# Tuning a nanobody against the putative protease YdeA

Target, the putative protease YdeA from Clostridium: MKKEILVFIFDGYADWESAYICSELNGAETDYIVKTISIDKEPKVSMGGFRIIPDYSVIDHPKNFEMLLLIGGYAWSEQKNNAIKPVVEHAVQNHIHSSSNL

Starting nanobody (numbered sequentially, not by an antibody scheme): QVQLVESGGGLAQAGGSLRLSCAASGRFSDHYIMAWFRQPPGKEREFVAAGIFILGITYYADSVKGRFTISRDNAKNTVYLQMNSLKPEDTAVYYCAASPVVPLSSEAAYGYWGQGTQVTVSS

This is the structural model for those sequences.
């Protein structure tokens, strides 16, 4: 069963920052699958003009994911993107606790 | 492309303070997680503190909570570790690290590392 890597996308996200790592992680030869998450389920338009429908929103994100990738882009100054904060906090809580037990 | 250089290490007395700096150069992004790790003599490297400053999120190892503060100066592209109430067990080489990936506390998640700065706390 493949482990999910979440990529936070938003209008104006930098395609190039995610492109290489996503291509390396998302493949038949890896233990990973890449999924996208955003503040809602509405399509997001990258800096390169690609229109992406998120797999998850911040409301329906999976409880179990291996990594959360934060990428650059023009819209980080927009206050609505702060809605990703609870997902980040969830990930940090789970991993900090797990690292303490290792 | 990203280079991290620590400074501010040195000798301190127990109960004293030091401030470490981590200067980032190259294409450093505001959304990166910035962290401090330390390696005490004869021990494995351990997590100290991390910040996701664009979101106002900071995290600390239990051993340093309330004594250490991680912060960032965006104008200088520099991350700080303010270390107060120092103890001899804080003696270590301190490393700055950066990554766009959560989790924060696992050193394996960090792709960029500084060379380290020595902190020695005498009793």
């Amino acid at each position: 069963m493949k482990k999910e890597i979440l990529v936070f996308i938003f209008d104006g996200y930098a395609d190039w920052e995610s492109a290489y790592i996503c291509s390396e992680l998302n493949g038949a030869e890896t233990d990973y699958i890449v999924k996208t998450i955003s503040i809602d389920k509405e399509p997001k338009v990258s800096m390169g003009g690609f229109r992406i429908i998120p797999d998850y929103s911040v409301i329906d994100h999976p409880k179990n994911f291996e990594m959360l990738l934060l990428i650059g882009g023009y819209a980080w100054s927009e206050q609505k993107n702060n809605a990703i904060k609870p997902v980040v906090e969830h990930a940090v809580q789970n991993h900090i606790h797990s690292s303490s037990n290792l | 492309q990203v280079q991290l250089v620590e400074s501010g290490g040195g000798l301190a007395q127990a109960g004293g303070s030091l401030r470490l700096s981590c200067a980032a150069s190259g294409r450093f992004s505001d959304h990166y997680i910035m962290a401090w790790f330390r390696q005490p003599p004869g021990k494995e490297r351990e997590f100290v503190a991390a910040g996701i400053f664009i979101l106002g999120i900071t995290y600390y190892a239990d051993s340093v909570k309330g004594r250490f503060t991680i912060s960032r100066d965006n104008a200088k592209n520099t991350v700080y570790l303010q270390m107060n109430s120092l103890k001899p067990e804080d003696t270590a080489v301190y490393y700055c690290a950066a990554s766009p990936v959560v989790p924060l506390s696992s050193e394996a998640a960090y792709g960029y590392w500084g060379q380290g700065t020595q902190v020695t706390v005498s009793s």

Every structure here is modelled, and every outcome comes from comparing predictions rather than from measurement.

## CDR2 and CDR3 along the target's K85 to H95 stretch

Q: Binder I57, in CDR2, rests against target K85 and V88. What does I57->L do?

A: It is predicted to bind better and becomes the baseline. L57 touches only target V88, which binder L55 no longer reaches. The contacts do not explain the gain, though leucine's different branching may suit this helix.

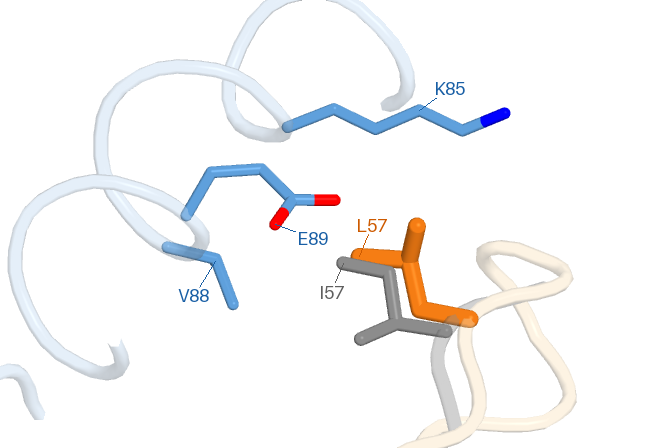
I57->L, with the old side chain gray, the new one orange, and target K85, V88 and E89 blue. Throughout, dashed lines are the polar contacts of just the one model drawn; only those that persist from model to model count as bonds in the text.

Q: Binder Y59 in CDR2 touches target V92, and binder P103 in CDR3 touches target H95. How does Y59->K/P103->M fare?

A: The pair comes out behind in the prediction and is dropped. The binder can no longer be placed reliably, so its new contacts are unknown. A charge beside target V92 may be unwelcome, but either substitution could be responsible.

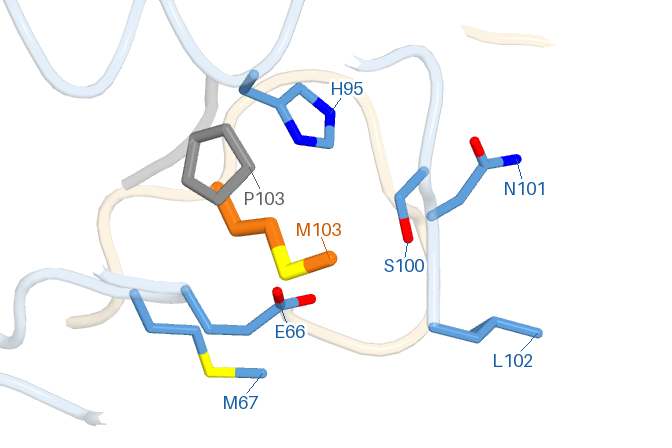
P103->M, shown with target M67, H95 and L102.

Q: What if binder P103, lying against target H95, is changed alone, as P103->S?

A: The substitution is predicted to be harmless, and the baseline stays. S103 only grazes target H95, while binder V102 picks up target L70. The proline ring seems dispensable.

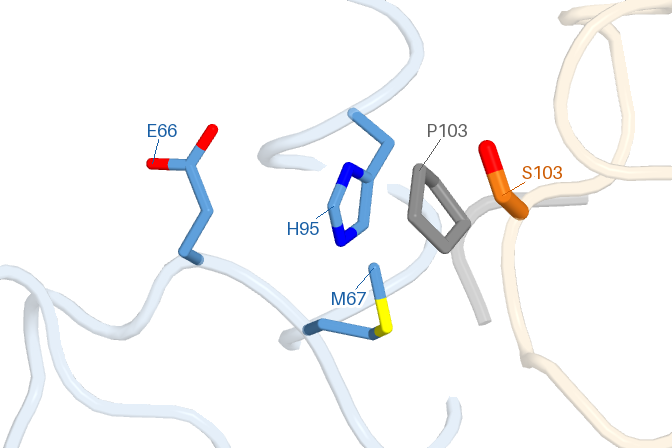
P103->S beside target E66, M67 and H95.

Q: Binder D30 in CDR1 has no lasting target contact, while P103 meets target H95. What comes of D30->L/P103->Q?

A: Predicted binding is about the same, so neither is kept. L30 also finds no steady partner. Q103 hydrogen-bonds to target H95 and touches target L102, and binder V102 gains target L70. Extra contacts evidently need not add up to an advantage.

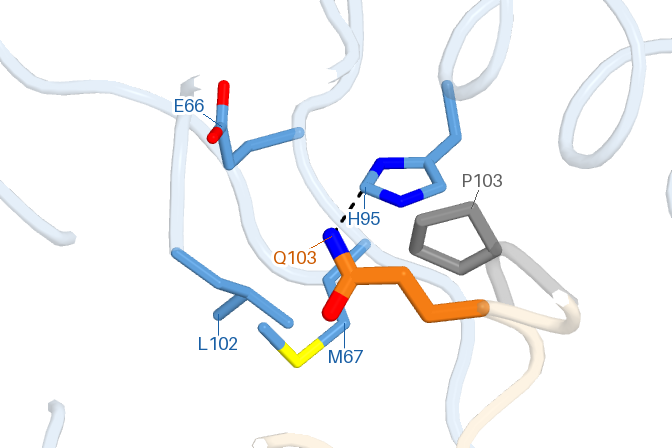
P103->Q among target M67, H95 and L102.

## CDR3 and the target strand

Q: In CDR3, binder P100 touches target L69 and shares a backbone hydrogen bond with target L70, while binder V101 touches target M67. What happens with P100->I/V101->I?

A: This design is predicted to bind far more tightly and becomes the baseline. I100 keeps the backbone bond and lies against target E17 and L70, while I101 covers target M67 and L69. Binder H31 loses its contacts with target L70. Larger, beta-branched side chains probably favor an extended backbone and bury more of this nonpolar strand, though the trial cannot divide the credit.

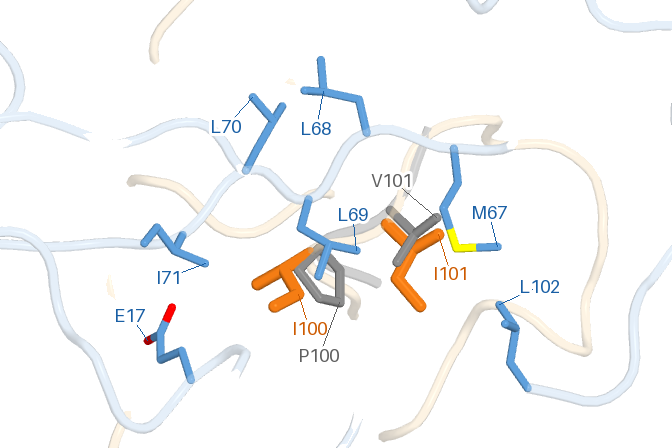
P100->I/V101->I with target E17, M67, L69 and L70.

## CDR2 near target W76 and V88

Q: Binder I52 in CDR2 sits against target L70. What is the effect of I52->F?

A: It comes out far behind in the prediction, so I52 stays. F52 retains target L70 and adds W76 and V88. Despite that wider reach, the rigid ring may crowd the space and disturb how CDR2 sits.

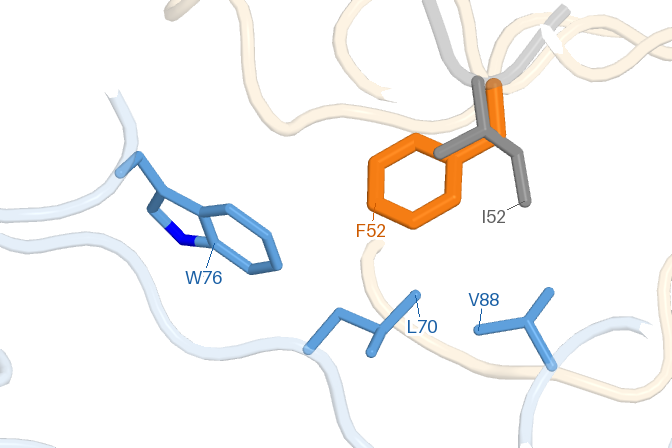
I52->F with target L70, W76 and V88.

Q: Binder I54, also in CDR2, leans on target W76. How does I54->E turn out?

A: It is expected to hurt and is not kept. E54 still meets target W76, but binder I100 loses target E17 and binder P103 loses target M67. A likely cost is drawing a charged group out of water to lie against a largely nonpolar ring.

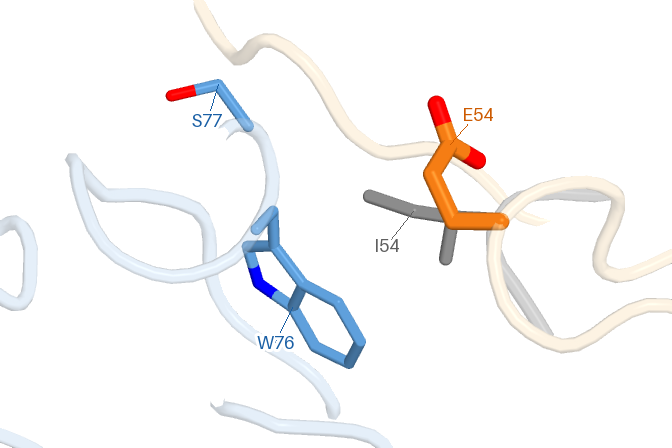
I54->E beside target W76 and S77.

Q: In the current baseline, binder L57 touches target K85, V88 and E89, while binder S106 in CDR3 has no steady partner. What follows from L57->G/S106->W?

A: The pair is predicted to bind worse, and the baseline holds. G57 loses contact, while W106 reaches target M67. Binder H31 gains target E17, binder I33 gains target L70, and binder Y59 hydrogen-bonds to target E89. Losing leucine's cover of the helix may outweigh all this, although the bulky tryptophan could also be at fault.

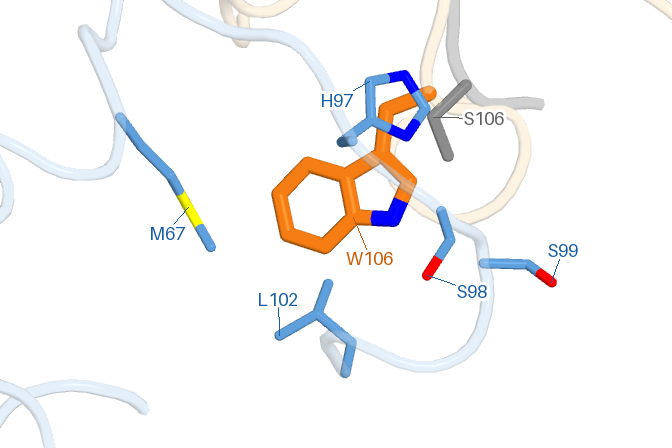
S106->W with target M67, H97 and L102.

Q: Suppose binder L57, against target K85, V88 and E89, becomes aromatic. What does L57->Y give?

A: The design is predicted to bind far more weakly, so leucine remains. Y57 lies against target E89 and V92, leaving K85 and V88, and binder Y59 gains target I96. The ring may be too large for leucine's place and so settle farther along the helix.

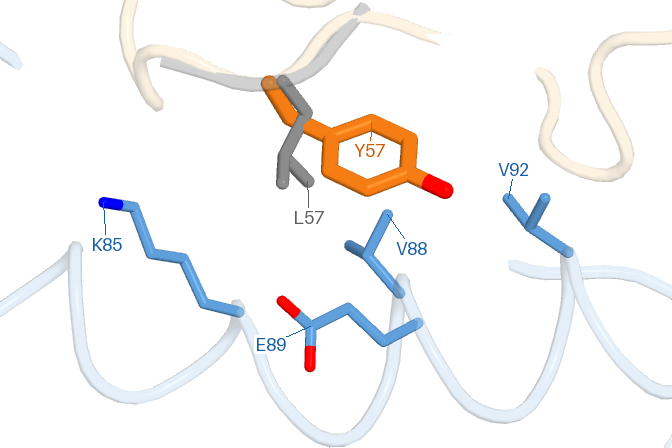
L57->Y alongside target K85, V88, E89 and V92.

## The CDR3 and CDR1 flanks

Q: Binder P103 now touches target M67 and H95. How does P103->Q fare alone?

A: It comes out ahead in the prediction and joins the baseline. Q103 touches target H95 and L102. In CDR1, binder F28 gains target M47, G73 and Y74, while binder L57 in CDR2 loses target V88, suggesting that the whole nanobody settles differently. The earlier neutral trial included D30->L and lacked binder I100 and I101, so the benefit seems to depend on context.

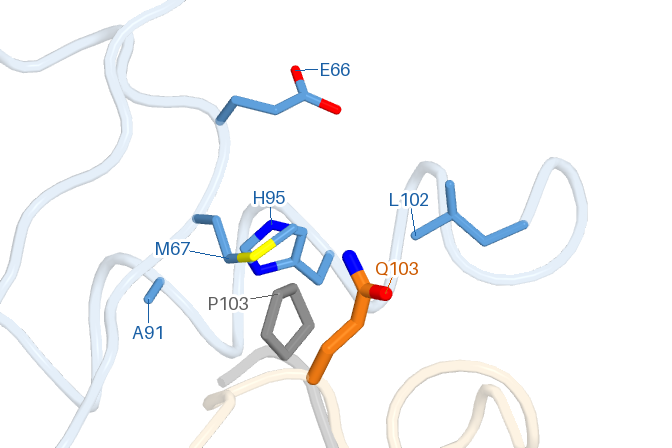
P103->Q with target M67, A91, H95 and L102.

Q: In CDR1, binder F28 touches target W16, M47, G73 and Y74. Binder H31 touches target E17, I71 and G72, hydrogen-bonding to E17 and the G72 backbone. What does F28->V/H31->Y do?

A: The pair is predicted to be very harmful and is discarded. V28 has no stable contact. Y31 still bonds to target E17 and touches I71, G72 and W76, but lacks the backbone bond. Binder Y32 and I100 lose their links to target E17, and binder L55 loses target V88. Valine is probably too short and tyrosine may be too long, but their effects are not separated here.

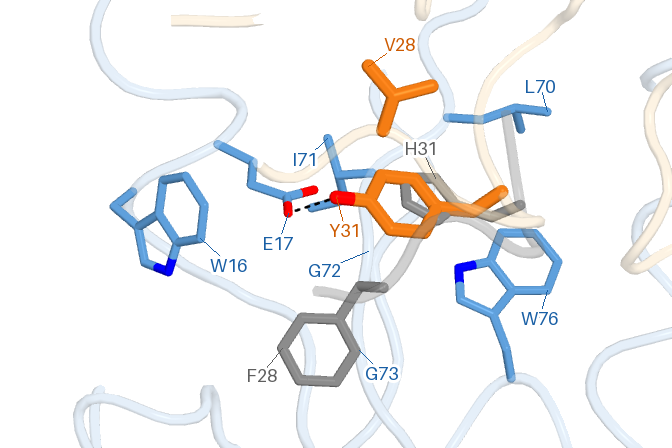
F28->V/H31->Y with target W16, E17, G72 and W76.

## Side chains facing target W76, E17 and L68

Q: Binder I54 still rests on target W76. What about the smaller side chain of I54->V?

A: The prediction is essentially level, and I54 is retained. V54 also touches target W76, so a shorter aliphatic group appears sufficient.

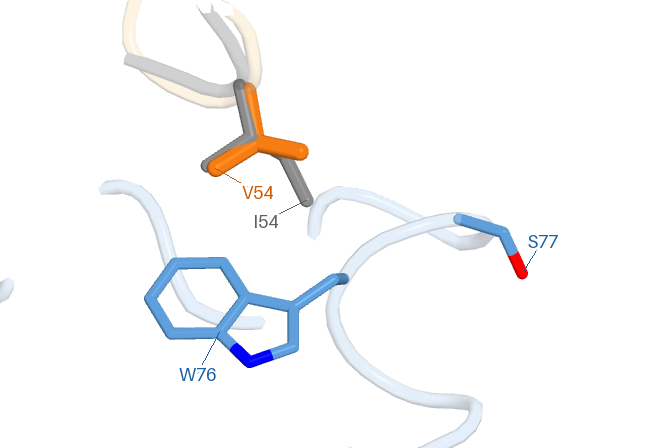
I54->V next to target W76 and S77.

Q: Binder Y32 in CDR1 hydrogen-bonds to target E17, and binder I54 touches target W76. What results from Y32->F/I54->F?

A: This variant is predicted to bind more weakly and is set aside. Without the hydroxyl, F32 only brushes target E17. F54 touches target L70 and W76, while binder L55 loses that tryptophan. The missing hydrogen bond, crowding in CDR2, or both could account for the decline.

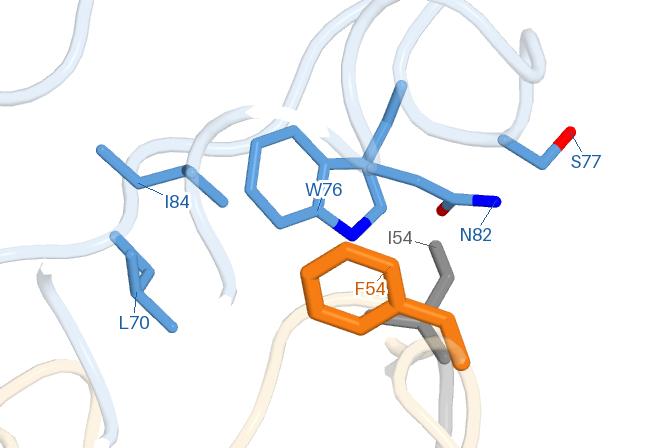
I54->F with target L70, W76 and I84.

Q: Binder V102 in CDR3 touches target L68 and A91 and pairs its backbone with that of L68. How does V102->A compare?

A: It is expected to hurt, so valine stays. A102 keeps both interactions with target L68 but misses A91. Binder I100 loses target E17, and binder I101 loses target I21. Valine's bulk probably helps seat this whole stretch of CDR3.

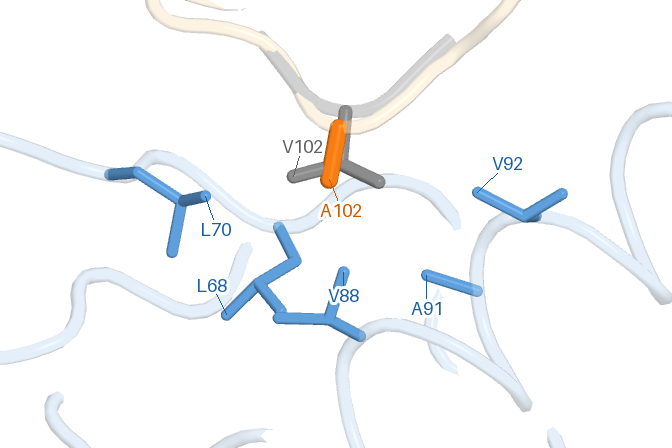
V102->A with target L68, V88 and A91.

## Around the rim of the interface

Q: Binder L55 in CDR2 touches target W76, N82, I84, K85 and V88, and its backbone hydrogen-bonds to K85. Binder S106 bonds to the backbone of target L102. What happens with L55->T/S106->R?

A: The pair is predicted to be helpful and forms the new baseline. T55 touches only target K85 and V88, and R106 just skims target N101. Binder F28 gains target A14 and G72, and binder H31 regains target L70. Meanwhile, binder L57, Y59 and Q103 lose target K85, V92 and H95, respectively. A smaller residue in CDR2 may let CDR1 sit closer, but neither substitution is tested alone.

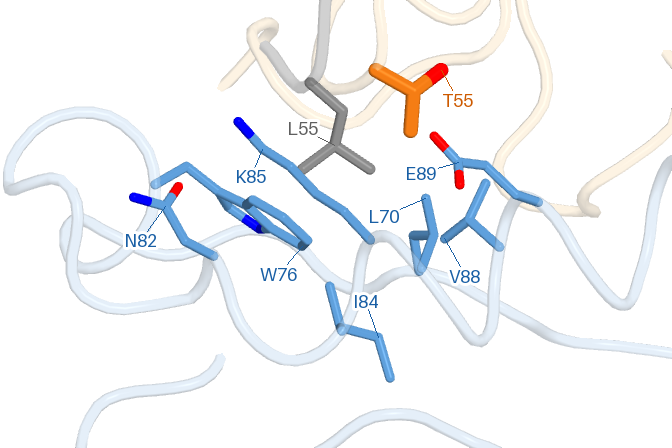
L55->T with target W76, I84, K85 and V88.

Q: Binder S105 in CDR3 hydrogen-bonds to the backbone of target N101. What does S105->F bring?

A: It comes out behind in the prediction, leaving the baseline unchanged. F105 makes only glancing contact with target H95 and I96. Binder Y59 and Q103 regain target V92 and H95, respectively, but binder V102 loses target V88. The ring apparently finds no pocket to compensate for the lost hydrogen bond.

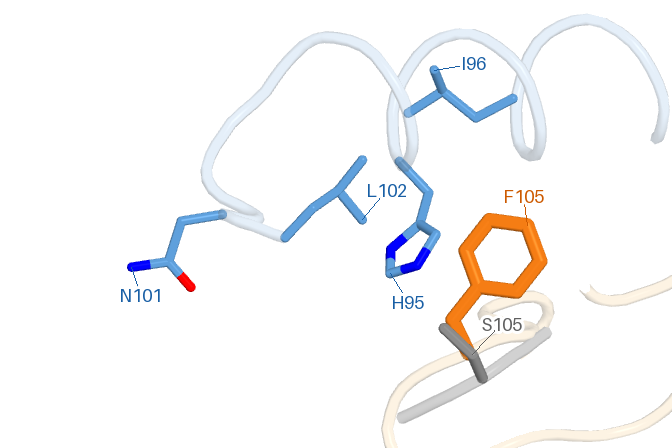
S105->F near target H95, I96 and N101.

Q: Binder F28 now lies among target A14, W16, M47, G72, G73 and Y74. What is the result of F28->Q?

A: The design is predicted to bind far worse, and F28 is kept. Q28 scarcely reaches target G73 and W76. A flexible, polar amide probably cannot replace a flat, nonpolar ring in this pocket.

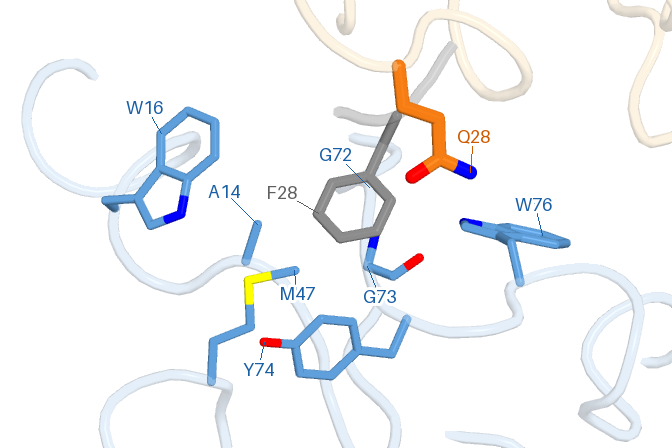
F28->Q with target A14, W16, M47, G73 and Y74.

## What this target wants from a binder

The best design overall carries L55->T/I57->L/P100->I/V101->I/P103->Q/S106->R and is predicted to bind far better than the starting nanobody.

Final sequence: QVQLVESGGGLAQAGGSLRLSCAASGRFSDHYIMAWFRQPPGKEREFVAAGIFITGLTYYADSVKGRFTISRDNAKNTVYLQMNSLKPEDTAVYYCAASIIVQLSREAAYGYWGQGTQVTVSS

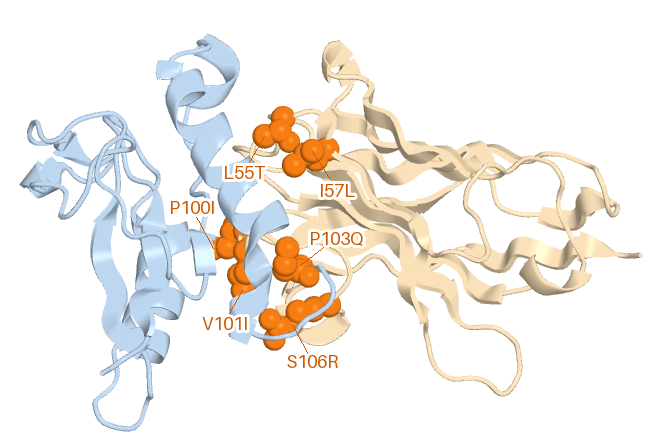
The final complex, with the target pale blue, the binder pale orange, and side chains that differ from the start as orange spheres.

In CDR3, the predictions favor beta-branched, nonpolar residues. Binder I100, I101 and V102 cover target M67 through L70, with backbone hydrogen bonds to L68 and L70. Farther along the loop they favor polar residues: binder Q103, depending on context, and S105, which bonds to the target backbone.

In CDR1, they favor the aromatic binder F28 among target W16, M47 and Y74, along with hydrogen-bond donors toward target E17. Binder H31 and Y32 fill that role, although each is changed only alongside another substitution.

In CDR2, they favor moderate size against target W76 and the helix bearing V88: binder I52, isoleucine or valine at 54, and L57. Binder T55 is supported only together with R106 in CDR3.

The predictions argue against aromatic rings at binder positions 52, 57 and 105, a negative charge at 54, a shorter side chain at 102, and removing the ring at 28. Throughout, they appear to reward a side chain that fits its space over one that simply touches more of the target.